Side-chain choices for a minibinder against Salinibacter aMBF1

The starting design is a 79-residue minibinder that lays its second and third helices against a mostly helical surface of the ribosome-binding protein aMBF1 from Salinibacter. All structures and binding outcomes here are computed, and none is measured.

Target sequence: MIRTETEYKNAQERLEQEKETLQRQREQLEEMDLSEEEVERALGPLISFRDQLREEIETYERMRRGDLSALHDLRSIGRWLIGARIAKGWSLSDLADALDVSVQQVSRDENNEYQGISTERAQHILDALGVRFRLEVEEPITEDENDSETVPA

Starting design: PGVPEDRVERIFIELLRENGFERSEFEEDLFEKMLDFIYQYMQALVVFGGKTVAQARAELSETVYVLAEAALRRQAARQ

Predicted structure:
Amino acid sequence: MIRTETEYKNAQERLEQEKETLQRQREQLEEMDLSEEEVERALGPLISFRDQLREEIETYERMRRGDLSALHDLRSIGRWLIGARIAKGWSLSDLADALDVSVQQVSRDENNEYQGISTERAQHILDALGVRFRLEVEEPITEDENDSETVPA
Amino acid sequence: PGVPEDRVERIFIELLRENGFERSEFEEDLFEKMLDFIYQYMQALVVFGGKTVAQARAELSETVYVLAEAALRRQAARQ
Repeated sequence: MIRTETEYKNAQERLEQEKETLQRQREQLEEMDLSEEEVERALGPLISFRDQLREEIETYERMRRGDLSALHDLRSIGRWLIGARIAKGWSLSDLADALDVSVQQVSRDENNEYQGISTERAQHILDALGVRFRLEVEEPITEDENDSETVPA
Repeated sequence: PGVPEDRVERIFIELLRENGFERSEFEEDLFEKMLDFIYQYMQALVVFGGKTVAQARAELSETVYVLAEAALRRQAARQ
């Protein structure tokens, strides 16, 4: 996951390098008389890698402009909290100052995507960021309505 | 500087065998072209892609198969 402007700039540079590599390798395969279909098959892993890198870059850009994905799985709360910091425009130092902890601690926590974070600590981070959220079910929680009610005489 | 060239060559020969090809089936110039391609490919996956050598190796099996078939077609056409 891209978490900082430095990582973002590095990822953009890597993406350009991968585009150049893919073009060069396509030319090599064409010189070896591979068909277009064979070229696509041979380059599959590198194409997949480039697409994954592009998606990571686009995800960071969405977060920067405040476009966070909804949290559909509580196990992803850590990635969501990182996105909230990025959307706020805060550096790791800004969050560390707000939480009164070291930058190194914030960096380690984010590198592990806050794995195992307690609900109390997650709320503390949200409070520091000034972020509010509302948890709602997607569909109403309902009882079974089959013959669950029988009135004896 | 990434994965050593001699290690890439050993991996390539292993992948050839796993796909049913022997090193001896290929003319030197075509083998060297394939090896150079695989070398650059592995550097991209490992150095820039953050993959382990084992992960990169696992992803290259079809690539090696396609290259080997193309090389044999080209060798047959040289007759």

On binder helix 2, F37 rests against target Q25, L29 and L43, while Y41 covers target L43, P45 and L46. On helix 3, T63, V66, L67 and A70 add packing, and E62 and R73 form salt bridges with target R41 and E38, respectively. Each trial mutates the binder and is compared with the working design, meaning the best one so far.

Engineered into the starting design, the V66W mutation is predicted to loosen binding. This helix 3 valine nestles among target L34, E38 and R41, whereas tryptophan keeps only R41. Binder Y41 and T63 also lose their hydrogen bonds to the target A42 backbone, so the large ring probably shifts the interface, despite some new contacts elsewhere.

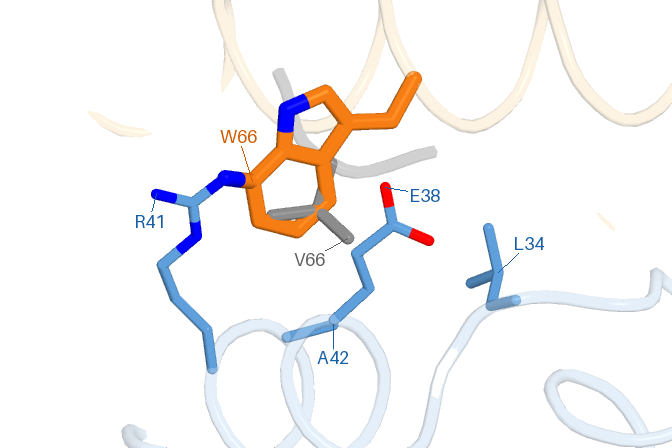
V66W, with the old side chain in gray, the new one in orange, and target L34, E38, R41 and A42 in blue. Dashes in these pictures mark polar contacts in a single prediction; only those that persist from model to model count as bonds in the text.

Between the working design and the L45Y variant, neither is predicted to be the better binder. The helix 2 leucine only grazes target P45 and L46. Tyrosine settles against P45, but binder Y41 and V66 give up contacts, which may cancel the gain.

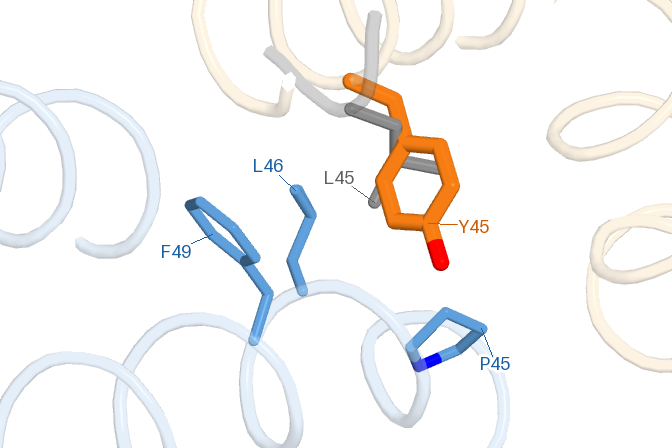
L45Y beside target P45, L46 and F49.

With Y41W introduced, predicted affinity falls. Tyrosine hydrogen-bonds to the backbone of target A42 and L46, while tryptophan bonds to target Q25 instead and spreads over more surface. Binder V66 loses target L34 and binder L67 loses target M32, suggesting that the bigger ring fits at the expense of helix 3.

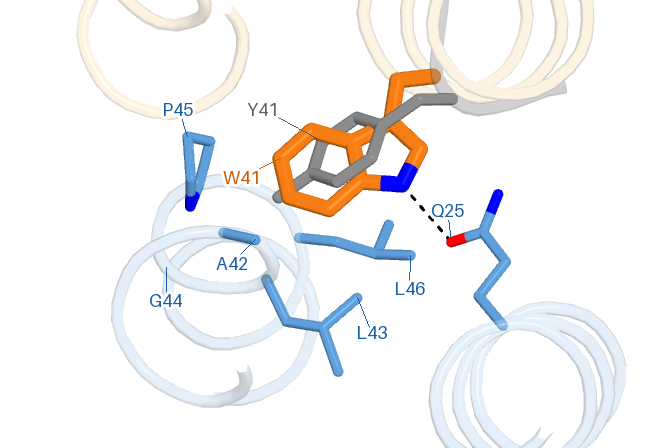
Y41W with target Q25 and A42 through L46.

The binder is next altered by R74E, and its modelled grip stays about as it was. On helix 3, a hydrogen bond to the target E31 backbone gives way to a negative charge near target D33. That should be repulsive, so this position seems forgiving.

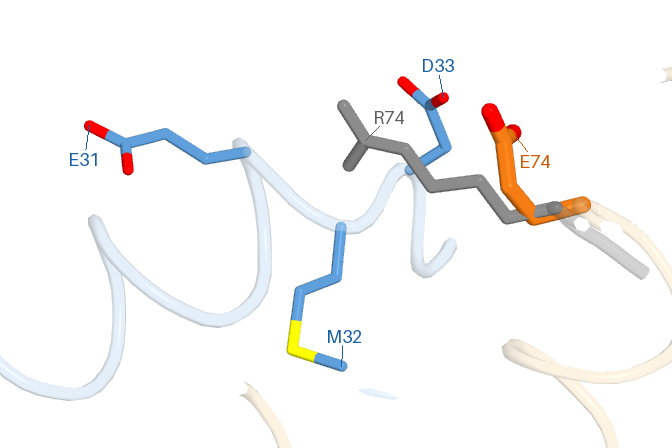
R74E near target E31, M32 and D33.

If you make F37Y, predicted binding goes down. Phenylalanine sits against target Q25, L29 and L43, but the variant cannot be placed reliably, leaving no new contacts to inspect. Burying a hydroxyl beside those leucines is one plausible cost.

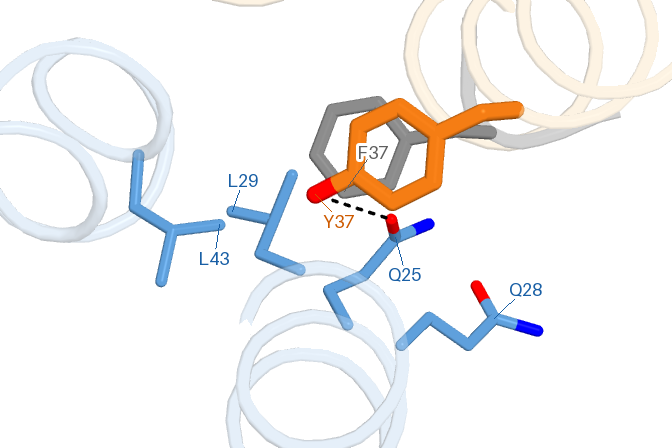
F37Y among target Q25, Q28, L29 and L43.

Built into the working design, E62R weakens computed binding. Again the variant's placement is uncertain. The original glutamate pairs with target R41, so the likely cause is swapping an attraction for a positive charge facing another.

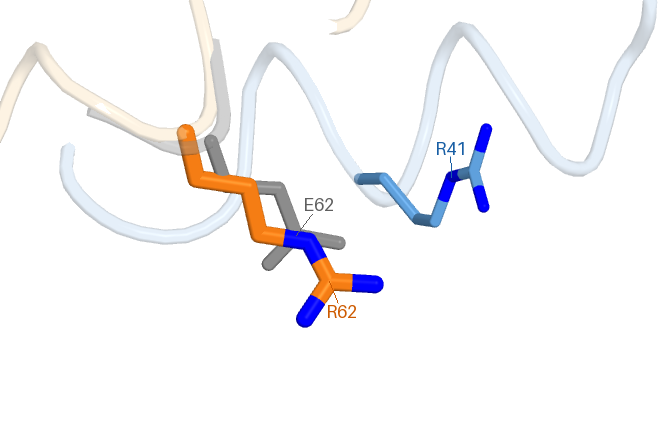
E62R opposite target R41.

Of the working design and the F48Q variant, the better predicted binder is the variant. The backbone of binder F48, on helix 2, hydrogen-bonds to target R14, while glutamine only brushes target R14, Q17, T21 and F49. Those contacts don't explain the gain, although an amide may suit this largely polar patch. F48Q is carried forward.

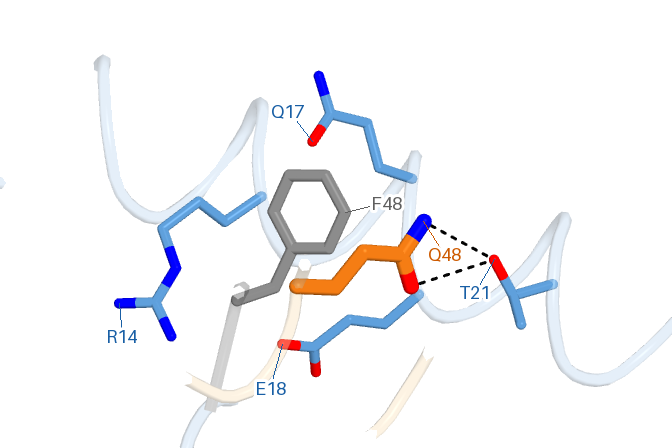
F48Q with target R14, Q17, E18 and T21.

With A44Y introduced, predicted affinity holds steady. Alanine on helix 2 already touches target L46, and tyrosine extends to target T21 as well. Possibly offsetting that, binder D36 loses its hydrogen bond to target Q28, and binder F37 comes off target L43.

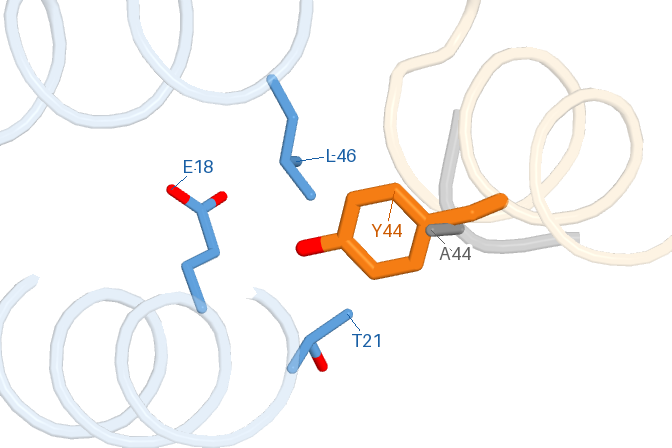
A44Y beside target E18, T21 and L46.

The next trial alters the binder by T63L, and its modelled grip loosens sharply. Leucine still lies against target A42 but cannot make threonine's hydrogen bond to that residue's backbone. Binder Y41 also loses its bond to target A42 and its contact with target L43. New contacts form elsewhere, and it is unclear which change causes the drop.

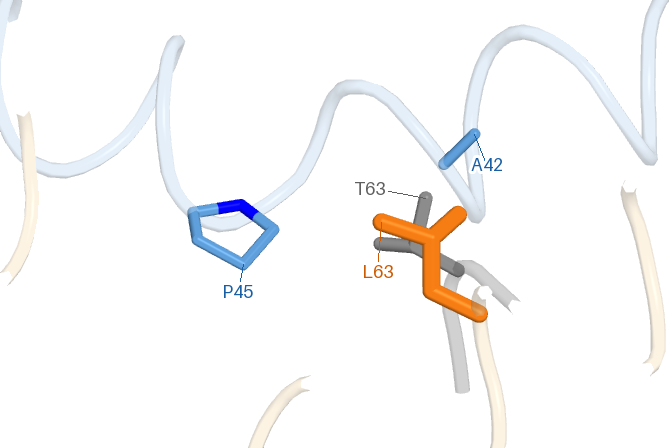
T63L next to target A42 and P45.

If you make Q48E, predicted binding stays put. The lightly engaged glutamine becomes a negative charge near target E18, with no evident penalty, perhaps because the side chain can stay solvated. The working design keeps Q48.

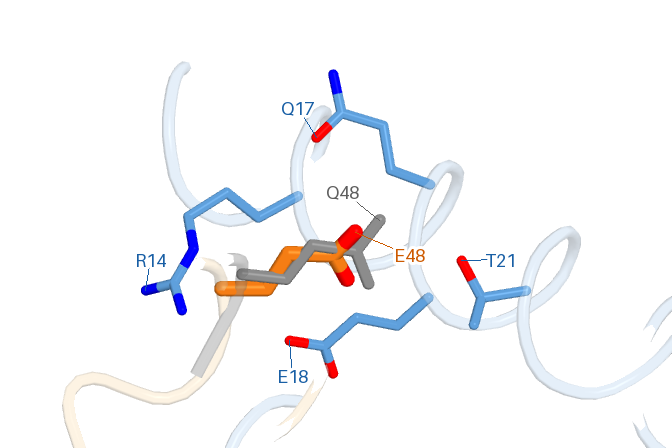
Q48E with target R14, Q17, E18 and T21.

Engineered into the working design, M34F is predicted to loosen binding. On helix 2, phenylalanine presses against target M32, which methionine hardly reaches. However, binder L67 loses that same partner, while binder Y41 and E59 lose target L43 and P45, respectively. The ring appears to displace more useful packing than it supplies.

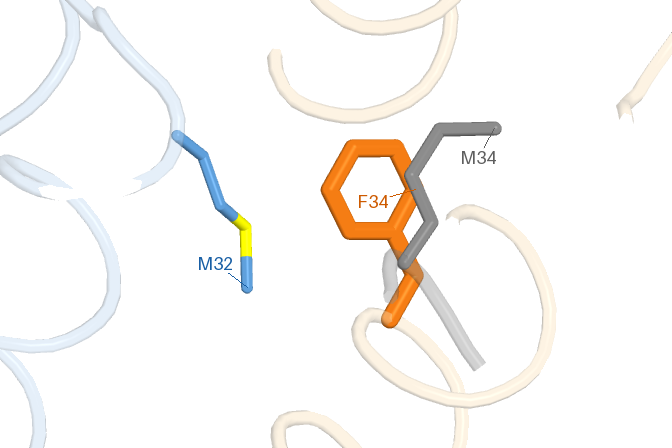
M34F beside target M32.

Between the working design and the L45I variant, the prediction favors neither. Contact moves from target L46 to target F49, which binder K51 now meets too, while binder R74 loses its bond to the target E31 backbone. It looks like an even trade.

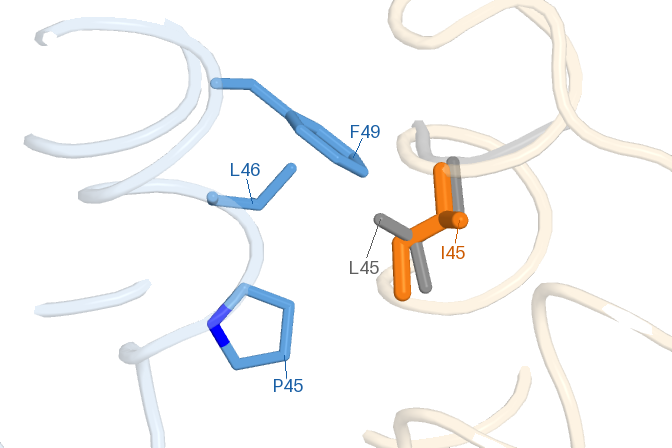
L45I near target P45, L46 and F49.

With K33Y introduced, computed affinity falls. The helix 2 lysine just skims target M32, whereas tyrosine lies on target Q28 and M32 and hydrogen-bonds to target E31 and the Q28 backbone. Binder F37 loses target L43, which might contribute, but A44Y tolerates the same loss, so the contacts leave this result unexplained.

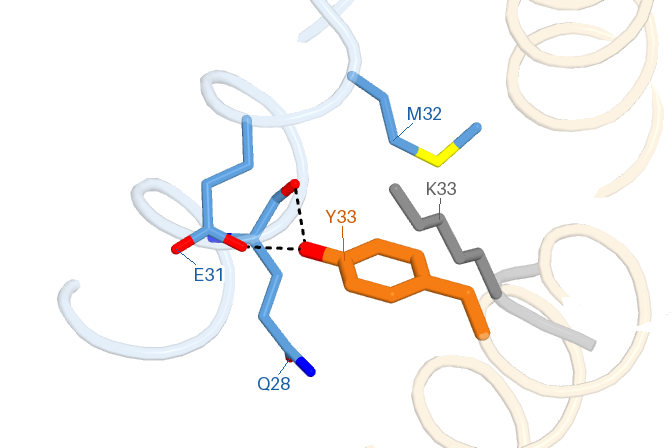
K33Y with target Q28, E31 and M32.

The binder is then altered by T63W, and its predicted grip is about unchanged. Like leucine, tryptophan gives up the hydrogen bond to the target A42 backbone, so that loss alone cannot explain T63L. The ring reaches target R41 as well as A42, and binder D36 gains polar contacts with target R24 and Q25, which may compensate.

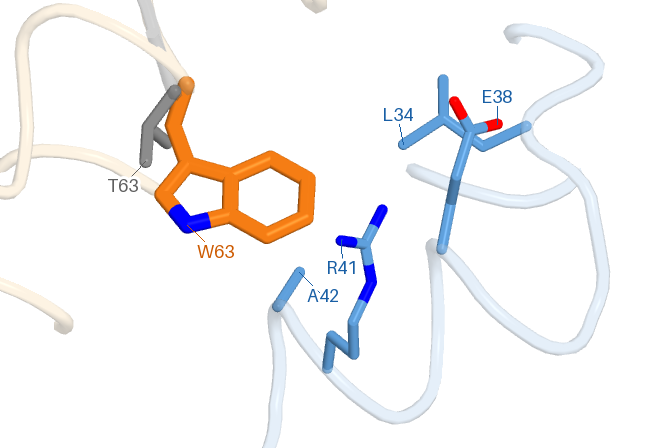
T63W, with the old binder laid onto the new pose, near target L34, E38, R41 and A42.

If you make R74K, modelled binding stays level. In the current working design, arginine forms a salt bridge with target D33 and bonds to the target E31 backbone. Lysine keeps just the bridge, another sign that the backbone bond is dispensable.

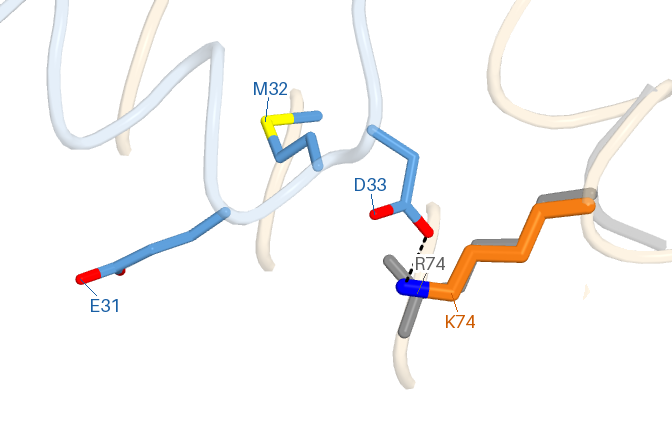
R74K near target E31, M32 and D33.

Put into the working design that now carries F48Q, E62R greatly weakens predicted binding. The salt bridge to target R41 disappears, the new arginine finds no lasting partner, and binder E59 slips off target P45. Both trials of this mutation point to a preference for negative charge here.

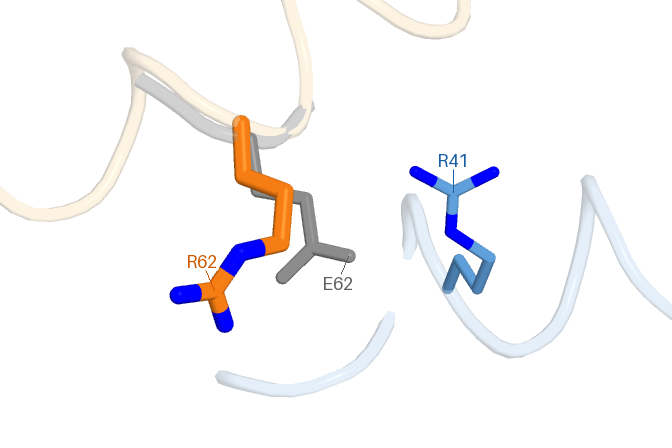
E62R and target R41.

Of the working design and the G49Q variant, the variant is predicted to bind better. Glycine on helix 2 scarcely meets target F49, while glutamine has a side chain to lay against it, a likely source of the gain. Binder Q48 also picks up a hydrogen bond to target E18, though binder Y41 loses its bond to the target L46 backbone. G49Q joins the working design.

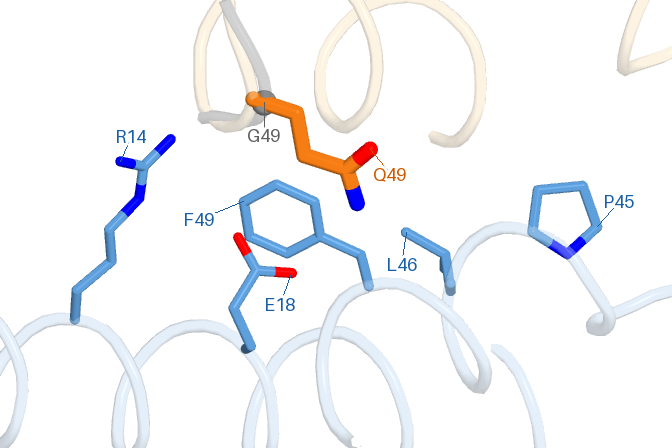
G49Q with target R14, E18, P45, L46 and F49.

With Q49V introduced, expected affinity holds steady. Valine also leans on target F49, and its backbone hydrogen-bonds to target R14. This suggests that covering the aromatic ring matters more than having an amide. Binder Q49 stays.

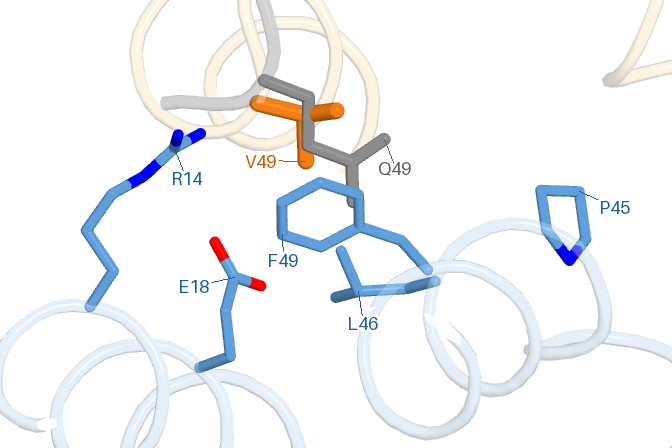
Q49V with target R14, E18, P45, L46 and F49.

The binder is altered by Y41M, and its predicted grip tightens. Methionine gives up tyrosine's bond to the target A42 backbone, keeps target L43 and L46, and adds target Q25 and P45. The backbones of binder M41 and F37 now hydrogen-bond to target Q25, and binder L45 reaches target P45. Since tryptophan fares worse than tyrosine, a slimmer, flexible side chain may let helix 2 seat more closely. Y41M is kept.

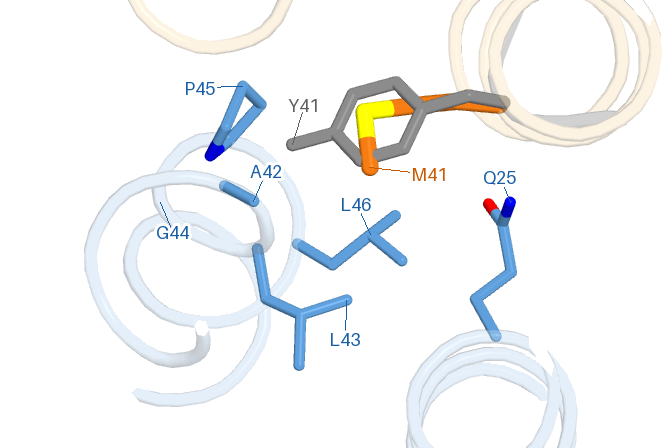
Y41M with target Q25 and A42 through L46.

The best design overall is Y41M+F48Q+G49Q, which has a confidently modelled interface and is predicted to bind far better than the start.

Final design: PGVPEDRVERIFIELLRENGFERSEFEEDLFEKMLDFIYQMMQALVVQQGKTVAQARAELSETVYVLAEAALRRQAARQ

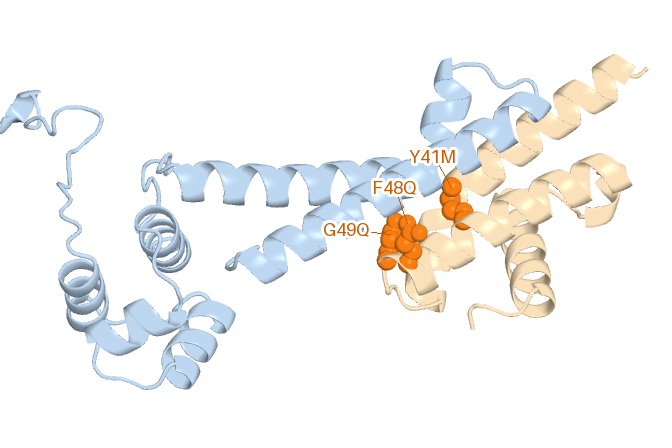
The final complex, with the target in pale blue, the binder in pale orange, and the side chains changed by Y41M+F48Q+G49Q as orange spheres.

For this target, the predictions favor a hydrophobic center on binder helix 2, with phenylalanine at 37 and flexible methionine at 41 covering target L29, L43, P45 and L46. Farther along, they favor a polar residue at binder 48, near target Q17, E18 and T21, and a side chain at binder 49, glutamine or valine, that reaches target F49. On helix 3, they favor glutamate at 62 facing target R41 and compact valine at 66, with threonine at 63 matched by tryptophan. Binder positions 44, 45 and 74 tolerate the replacements tried.

The predictions argue most strongly against arginine at binder 62 and leucine at 63. They also disfavor tyrosine at 33 or 37, phenylalanine at 34, and tryptophan at 41 or 66. Several of those rings gain contacts of their own while other residues lose theirs, so judge a larger side chain by what happens across the whole interface.